# Designing a minibinder against YtxJ

The target was the bacillithiol system redox-active protein YtxJ from Bacteroidota.

Target sequence: MLHTEQPTSLNWHDLVSLDQLDELVARSHTRPVAIFKHSTRCGISAMAKFQLEHHWDLHPEEVDMYYLDLLTYRPVSNEIAERFGVWHQSPQLIVLRQGEVAYHTSHSAISVRNLRKALAA

Starting binder sequence: DEEYDELLFRLFMKLDRIMKENRKKFRGMSPKTALIAKARLINKHLKKIAAENGVSEKMYRKLKLYMFRYLRDMYLAAQRDEDYFDEDDY

Structure prediction before any mutation:
């Protein structure tokens, strides 16, 4: 029954290690992967996260969403910036396809609308 | 609604700024005591800001929900005994 499916519920995967980073890069060859860098001390990060969750209307098959607590897992955050050549921002959303950055944005530009647009490109 | 989201963002950030301007009042408190103090400060200013901006009951409840989720996230992070970081979070 379609009533038991909730495409409007964002399911965060925790990104906590460099080994996981290698894994999600590999997964990006099957399905887009999005990395959300978040700071628990930053109001802009909090708003971005809450608005993603509130407006979420994508199915789990459209993108794998990864949550990175950048204060707790600074080495992972630094490696993302160095490996993919994307200047660190907080909050930041980075989308990988085929092991490469397909889209990135930060701060108030982080939205479900912009993500959906990037996924359709 | 874009106007709704813009106002929500502005008022949330106003509350966050008030909390951060008062951060010295929380210095030396346990994470739990700081959470309670921050919640009291936020409730006080939320009522004032809501009245000043004529916000709907829906927006008032959303601001409160978001603010208290934010406070809870900060509380949980503080329990991890982390060093303070100099951050470019904006």
């Amino acid at each position: 029954m379609l009533h038991t499916e909730q495409p409007t519920s964002l399911n965060w995967h925790d990104l906590v290690s460099l080994d996981q980073l290698d894994e999600l890069v590999a997964r990006s060859h099957t399905r887009p992967v999005a990395i959300f860098k978040h700071s628990t001390r930053c109001g802009i990060s909090a708003m971005a996260k809450f608005q993603l969750e509130h407006h979420w209307d994508l199915h789990p098959e459209e993108v794998d969403m990864y949550y990175l607590d950048l204060l707790t897992y600074r080495p992972v955050s630094n490696e993302i910036a160095e490996r993919f050549g994307v200047w660190h921002q907080s909050p930041q959303l980075i989308v990988l396809r085929q092991g490469e950055v397909a889209y990135h944005t930060s701060h108030s530009a982080i939205s479900v609308r912009n993500l959906r647009k990037a996924l359709a490109a | 609604d874009e106007e709704y989201d813009e106002l929500l963002f502005r008022l949330f950030m106003k509350l966050d700024r008030i909390m951060k301007e008062n951060r010295k009042k929380f210095r030396g408190m346990s994470p739990k005591t700081a959470l309670i103090a921050k919640a009291r400060l936020i409730n006080k200013h939320l009522k004032k800001i809501a009245a000043e901006n004529g916000v709907s009951e829906k927006m008032y409840r959303k601001l409160k929900l978001y603010m208290f989720r934010y406070l809870r996230d900060m509380y949980l992070a503080a329990q991890r005994d982390e060093d303070y970081f100099d951050e470019d979070d904006y």

All structures here were computed, and every shift in binding reflects how a structure prediction model rated that variant's interface, not a measurement.

## The first helix and the tail near the target's Arg41

The first trial, Asp16Tyr, was predicted to bind far worse than the starting design. Asp16, on the binder's first helix, had only grazed the target's Gly43, and with tyrosine there the model could not place the binder reliably. A large aromatic ring may not fit so close to the target's backbone, though no dependable structure was available to show it.

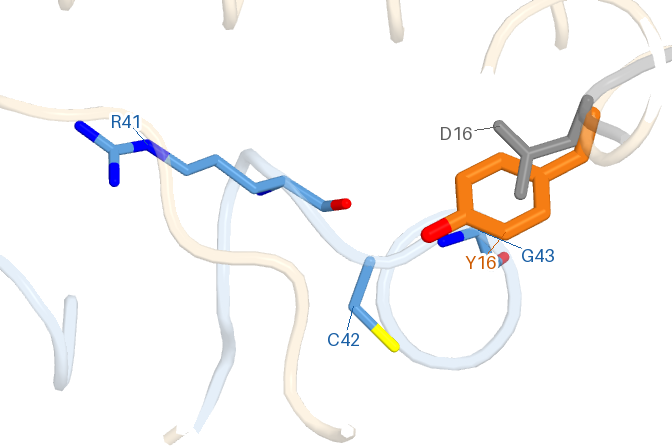
Asp16Tyr overlaid on the earlier pose near the target's Arg41, Cys42 and Gly43, with the old side chain in gray, the new one in orange and target residues in blue. Throughout, dashed lines are the polar contacts of just the one model drawn; some don't hold up in repeat predictions, and the text doesn't count them.

Phe85Trp left predicted affinity about where it was. In the binder's tail, the loop following its third helix, Phe85 had rested against the target's Leu71. Tryptophan gave up that hydrophobic contact, while its backbone formed a hydrogen bond with the target's Arg41. The exchange may have been roughly even, and the starting design remained the current lead.

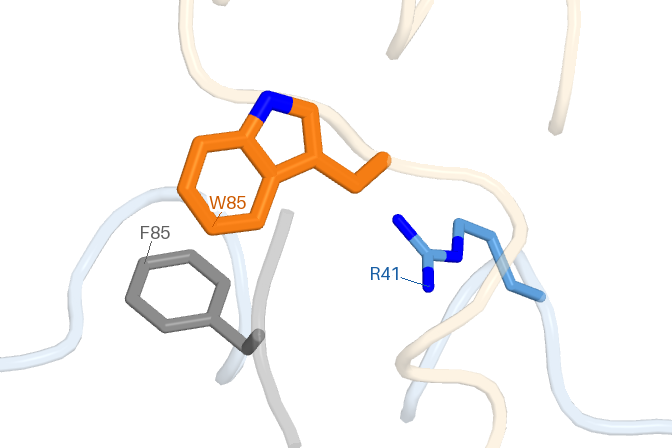
Phe85Trp beside the target's Arg41, with the old binder overlaid on the new pose.

## Beside the target's His54 and Thr72

With Lys62Gln, predicted binding was stronger. Lys62, on the binder's third helix, had hydrogen-bonded to the target's His54, whereas the shorter, neutral glutamine only brushed Gln51 and His54. These contacts do not explain the gain, although removing a positive charge from this spot might have helped. The variant became the current lead, and later trials carried Gln62.

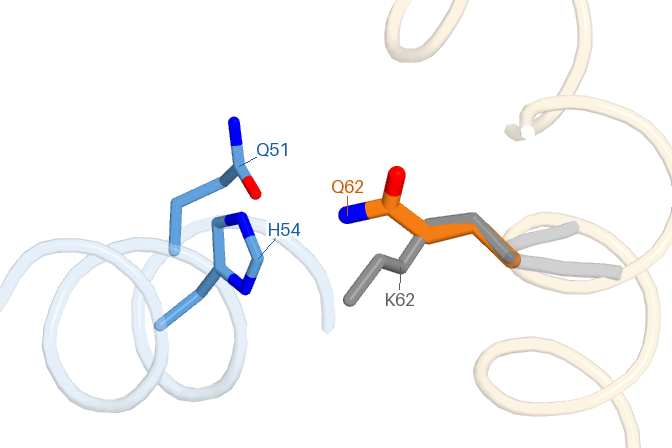
Lys62Gln next to the target's Gln51 and His54.

Glu82Phe made no real difference to predicted binding. Glu82, in the binder's tail, had been in marginal contact with the target's Thr72, and phenylalanine found no lasting partner. A hydrophobic ring has little to offer without a surface to cover, and the change was not kept.

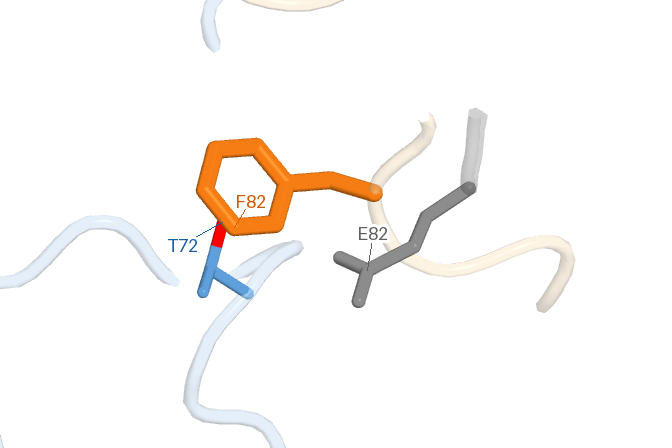
Glu82Phe near the target's Thr72.

At the same position, Glu82Pro was also predicted to bind about as well as the current lead. Proline made no consistent contact, though the binder's Tyr84 picked up a hydrogen bond to the target's Thr40. Since an acid, an aromatic ring and a rigid proline all fared alike, position 82 appeared to contribute little. Glutamate stayed.

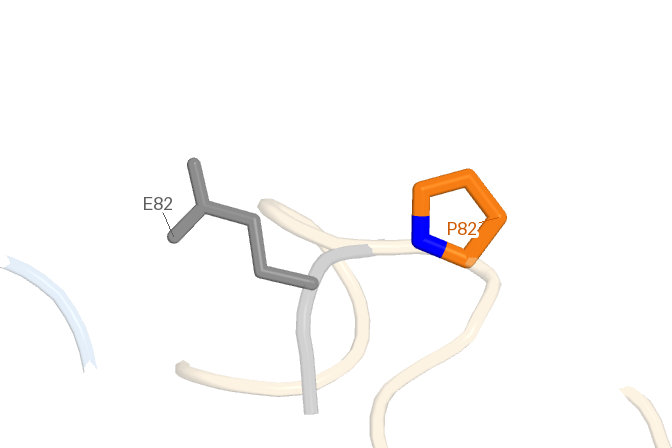
Glu82Pro, with the old binder overlaid on the new pose and no target residue close enough to draw.

## Around the target's Gln51

Predicted affinity fell sharply with Asp5Tyr. Near the start of the binder's first helix, Asp5 had hydrogen-bonded to the target's Gln51 and His55. Tyrosine lay against both and still bonded to His55, but the bond to Gln51 was gone. A compact carboxylate can accept hydrogen bonds from neighboring polar side chains, and the added ring contact apparently could not replace that arrangement.

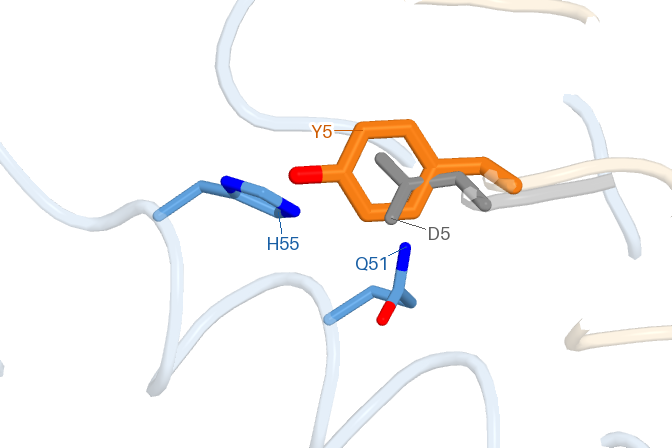
Asp5Tyr against the target's Gln51 and His55.

Tyr66Phe was a much poorer predicted binder than the current lead. Tyr66, on the binder's third helix, had nestled against the target's Met47, Phe50 and Gln51 and hydrogen-bonded to Gln51. Phenylalanine, which lacks only the hydroxyl, kept Met47 and Phe50 but met His54 in place of Gln51. The binder's Asp5 lost its own bond to Gln51 too.

New contacts did appear, from the binder's Phe12, Gln62 and Phe85 to the target's Phe50, His54 and Arg74, respectively, without making up the loss. The hydroxyl probably helped organize a small polar network around Gln51.

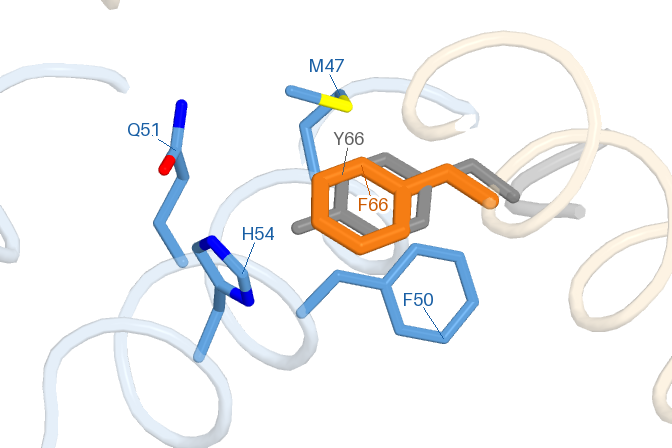
Tyr66Phe among the target's Met47, Phe50, Gln51 and His54.

The pair Tyr66Phe + Asp83Gly was likewise predicted to bind far worse. Phe66 again turned to the target's His54, as did the binder's Gln62, and neither position 66 nor Asp5 bonded to Gln51. In the tail, Asp83 had made a backbone hydrogen bond to the target's Arg41, which glycine scarcely reached, and the binder's Tyr70 stopped leaning on that arginine. Tyr66Phe had already caused a large drop alone, so it was probably enough to account for this one.

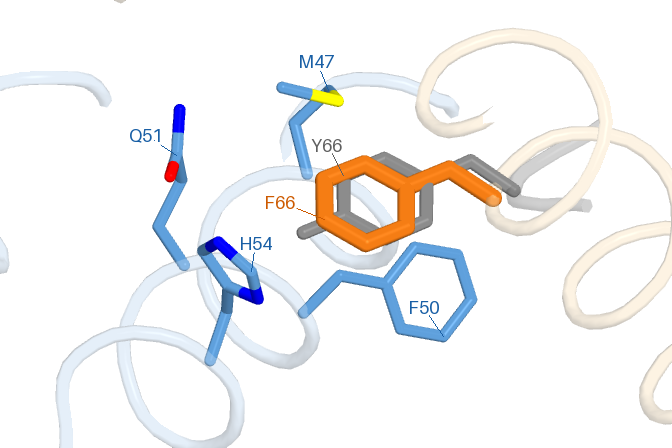
Tyr66Phe in the double variant, with the target's Met47, Phe50, Gln51 and His54.

## The tail and the patch around the target's Met47

Asp83Val had essentially no effect on predicted affinity. The backbone hydrogen bond from position 83 to the target's Arg41 disappeared, and valine only skimmed Leu71 and Thr72. That bond seemed dispensable, as might be expected in a flexible loop. The current lead kept Asp83.

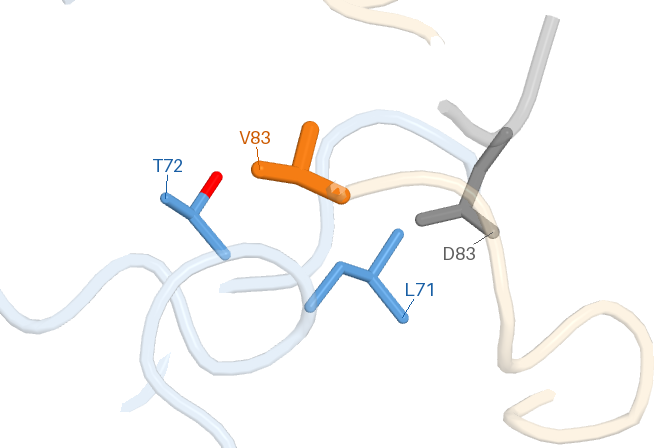
Asp83Val near the target's Leu71 and Thr72, with the old binder overlaid on the new pose.

Predicted binding was much weaker for Phe12Ser + Asp89Leu. Phe12, on the binder's first helix, had covered the target's Gly43, Ala46 and Met47, and serine reached only Met47. In the tail, Asp89 had just grazed the target's Ser90, while leucine settled against Arg41.

The binder also shifted. Its Glu2, Phe9 and Asp16 gained contacts with the target's Arg113, Gln51 and Gly43 backbone, respectively, but Asp5 and Tyr66 lost their bonds to Gln51, and Tyr66 left Phe50. Glycine and alanine leave a shallow surface that a ring can cover and serine cannot, which made Phe12Ser the likelier cause, though neither change was tested alone.

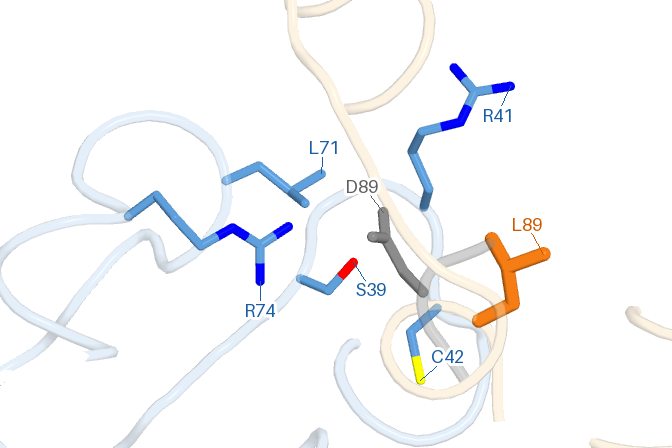
Asp89Leu in the double variant, near the target's Ser39, Arg41, Cys42, Leu71 and Arg74.

Phe12Ser + Tyr66Leu was also a far poorer predicted binder, and the model found no trustworthy placement for it. The pair removed the binder's ring over the target's Gly43, Ala46 and Met47, along with the ring and hydroxyl that had engaged Met47, Phe50 and Gln51. Leucine is hydrophobic, but it has neither a flat face nor a hydrogen-bonding side chain. Too little may have remained to anchor the binder, though the two effects could not be separated.

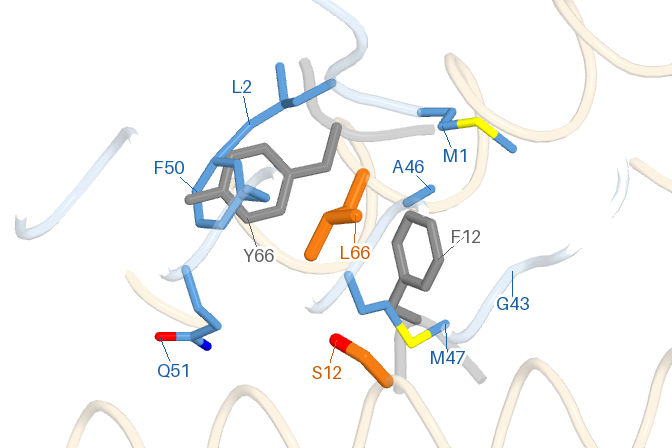
Phe12Ser + Tyr66Leu, with the target's Gly43, Ala46, Met47, Phe50 and Gln51 among the residues drawn.

## Along the target's Thr40, Arg41 and Leu71

Predicted affinity held steady with Asp86Gln. Both side chains at this tail position made only glancing contact with the target's Arg41. An acid near an arginine can form a salt bridge, but Asp86 had not, so losing its charge presumably cost little. The change was not carried forward.

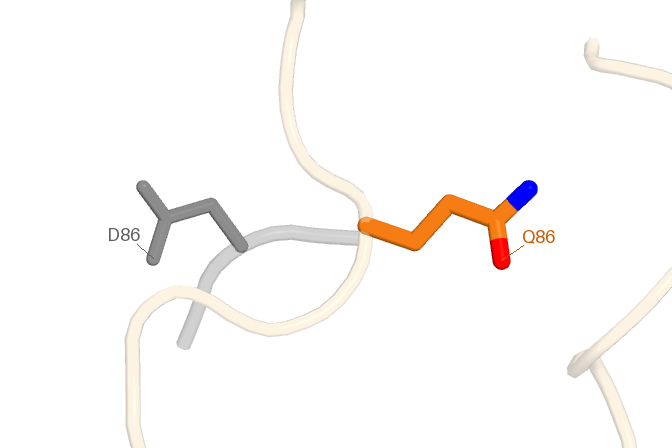
Asp86Gln, with the old binder overlaid on the new pose and no target residue within drawing range.

On its own, Asp83Gly was predicted to bind much like the current lead, which stayed in place. Glycine lost the backbone bond to the target's Arg41 and made no persistent contact. This agreed with the valine result and strengthened the case that Tyr66Phe had driven the drop when the two changes were combined.

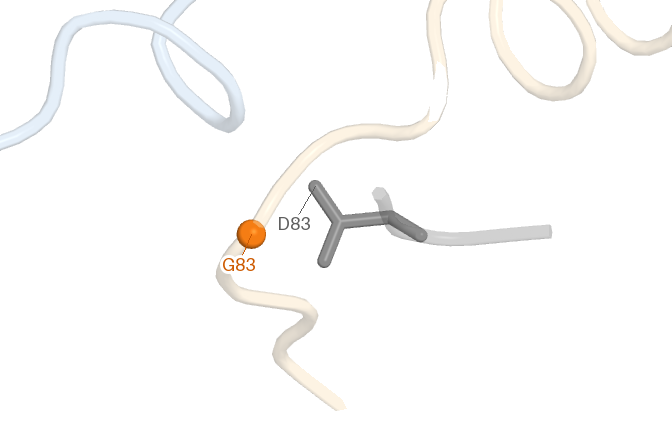
Asp83Gly, with the old binder overlaid on the new pose and no target residue near enough to show.

Predicted affinity rose with Ala77His + Asp81Asn. Ala77, on the binder's third helix, had touched only the target's Thr40. Histidine kept that contact, extended to Leu71 and hydrogen-bonded to Asp69 and Thr72. Farther along the helix, Asp81 had lacked a stable partner, and asparagine lightly brushed the target's Thr72. The binder's Tyr66 also gained a hydrogen bond to the backbone of the target's Phe50.

Histidine's ring offers both a packing surface and polar nitrogens, a plausible match for this mixed patch. Still, Asp81Asn removed a negative charge, and no variant separated the two effects. Both changes joined Gln62 in the current lead.

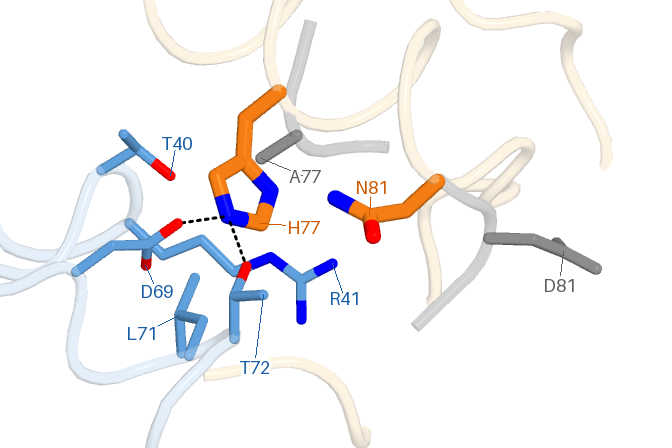
Ala77His + Asp81Asn beside the target's Thr40, Arg41, Asp69, Leu71 and Thr72.

## Contacts with the target's Met47 and Arg41

Leu8Lys was predicted to bind far worse than the current lead. Leu8, on the binder's first helix, had sat against the target's Met47, and the lysine variant had no reliable bound structure. Methionine offers a charged group little in return for shedding its water, so the change probably spoiled a hydrophobic contact.

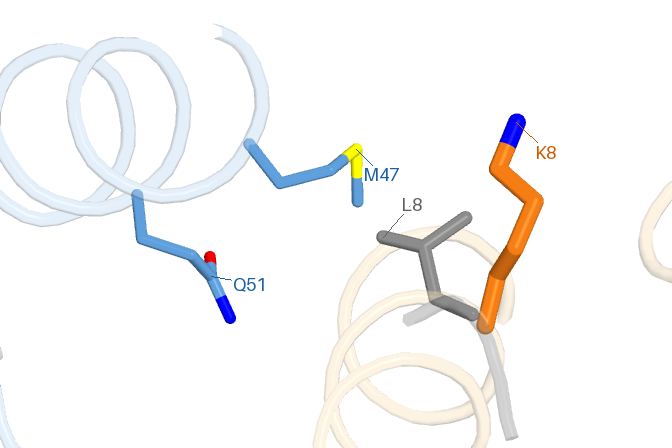
Leu8Lys near the target's Met47 and Gln51.

With Leu8Val + Asp89Pro, predicted affinity fell steeply. The shorter valine lost leucine's contact with the target's Met47 and only grazed Gln51. In the current lead, the binder's Asp89 lay against the target's Arg41 and formed a salt bridge with it, and proline preserved only the packing. The binder's Asp5 and Tyr66 also lost their hydrogen bonds to Gln51, and Tyr66 no longer rested on it. Position 8 may need leucine's reach as well as its hydrophobicity, but the lost salt bridge could also have contributed.

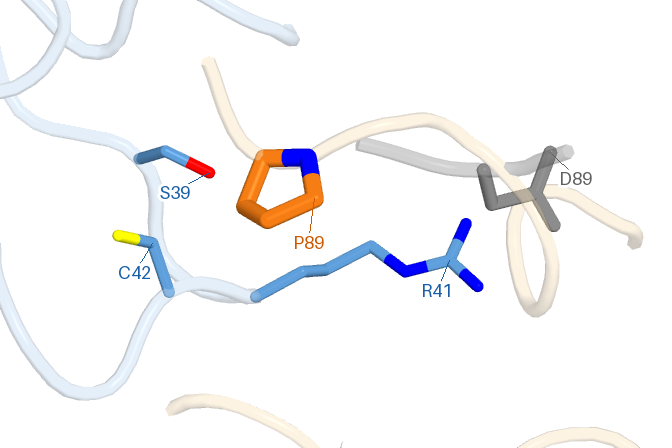
Asp89Pro in the double variant near the target's Ser39, Arg41 and Cys42, with the old binder overlaid on the new pose.

Glu87Leu left predicted binding much the same. Glu87, in the binder's tail, had no regular partner, while leucine lay against the target's Arg41. Arginine's hydrocarbon stem can accept such packing, but it seemed to add little here, and the change was not kept.

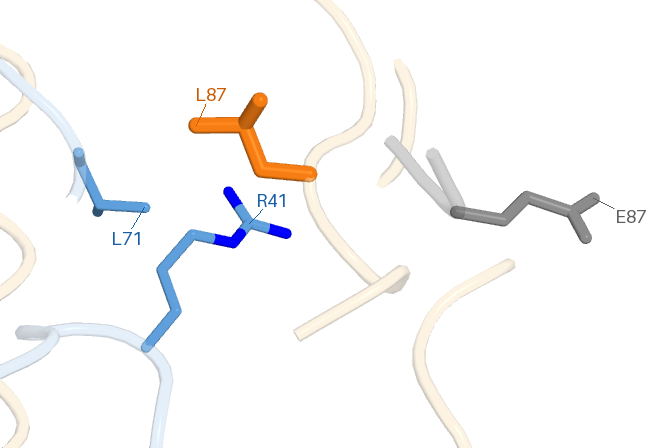
Glu87Leu near the target's Arg41 and Leu71, with the old binder overlaid on the new pose.

## What YtxJ wants from a binder

The best design overall carried Lys62Gln + Ala77His + Asp81Asn. It was a better predicted binder than the starting design, and its interface was modelled with confidence.

Final binder sequence: DEEYDELLFRLFMKLDRIMKENRKKFRGMSPKTALIAKARLINKHLKKIAAENGVSEKMYRQLKLYMFRYLRDMYLHAQRNEDYFDEDDY

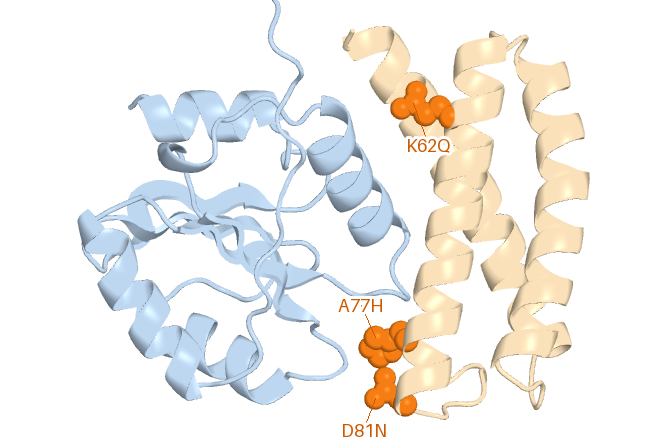
The final complex, with the target in pale blue, the binder in pale orange and the side chains that differ from the start as orange spheres.

The predictions favored hydrophobic cover over the target's helix from Gly43 to Phe50. The binder supplied it with Leu8 against Met47 and an aromatic Phe12 over Gly43, Ala46 and Met47. Its Phe9, Met13, Arg69 and Tyr70 added packing, and Lys20 and Tyr70 bonded to the target's backbone, although those positions were never varied.

Beside that patch, the predictions favored precise polar partners for the target's Gln51: a compact acid at binder position 5, and tyrosine, hydroxyl included, at 66. The bond from position 5 to Gln51 was missing in every much poorer predicted binder that still had a usable structure. Neutral glutamine was preferred to lysine at binder position 62, and His77 together with Asn81 suited the target's Thr40, Asp69, Leu71 and Thr72.

The binder's tail tolerated the changes tried at 82, 83, 85, 86 and 87, with no clear gain from any. Asp89 was only changed alongside other residues, so the value of its salt bridge to the target's Arg41 stayed uncertain. The predictions argued against bulky tyrosine at binder positions 5 and 16, a positive charge at 8 and loss of the hydroxyl at 66, and, less conclusively, against smaller side chains at 8 and 12.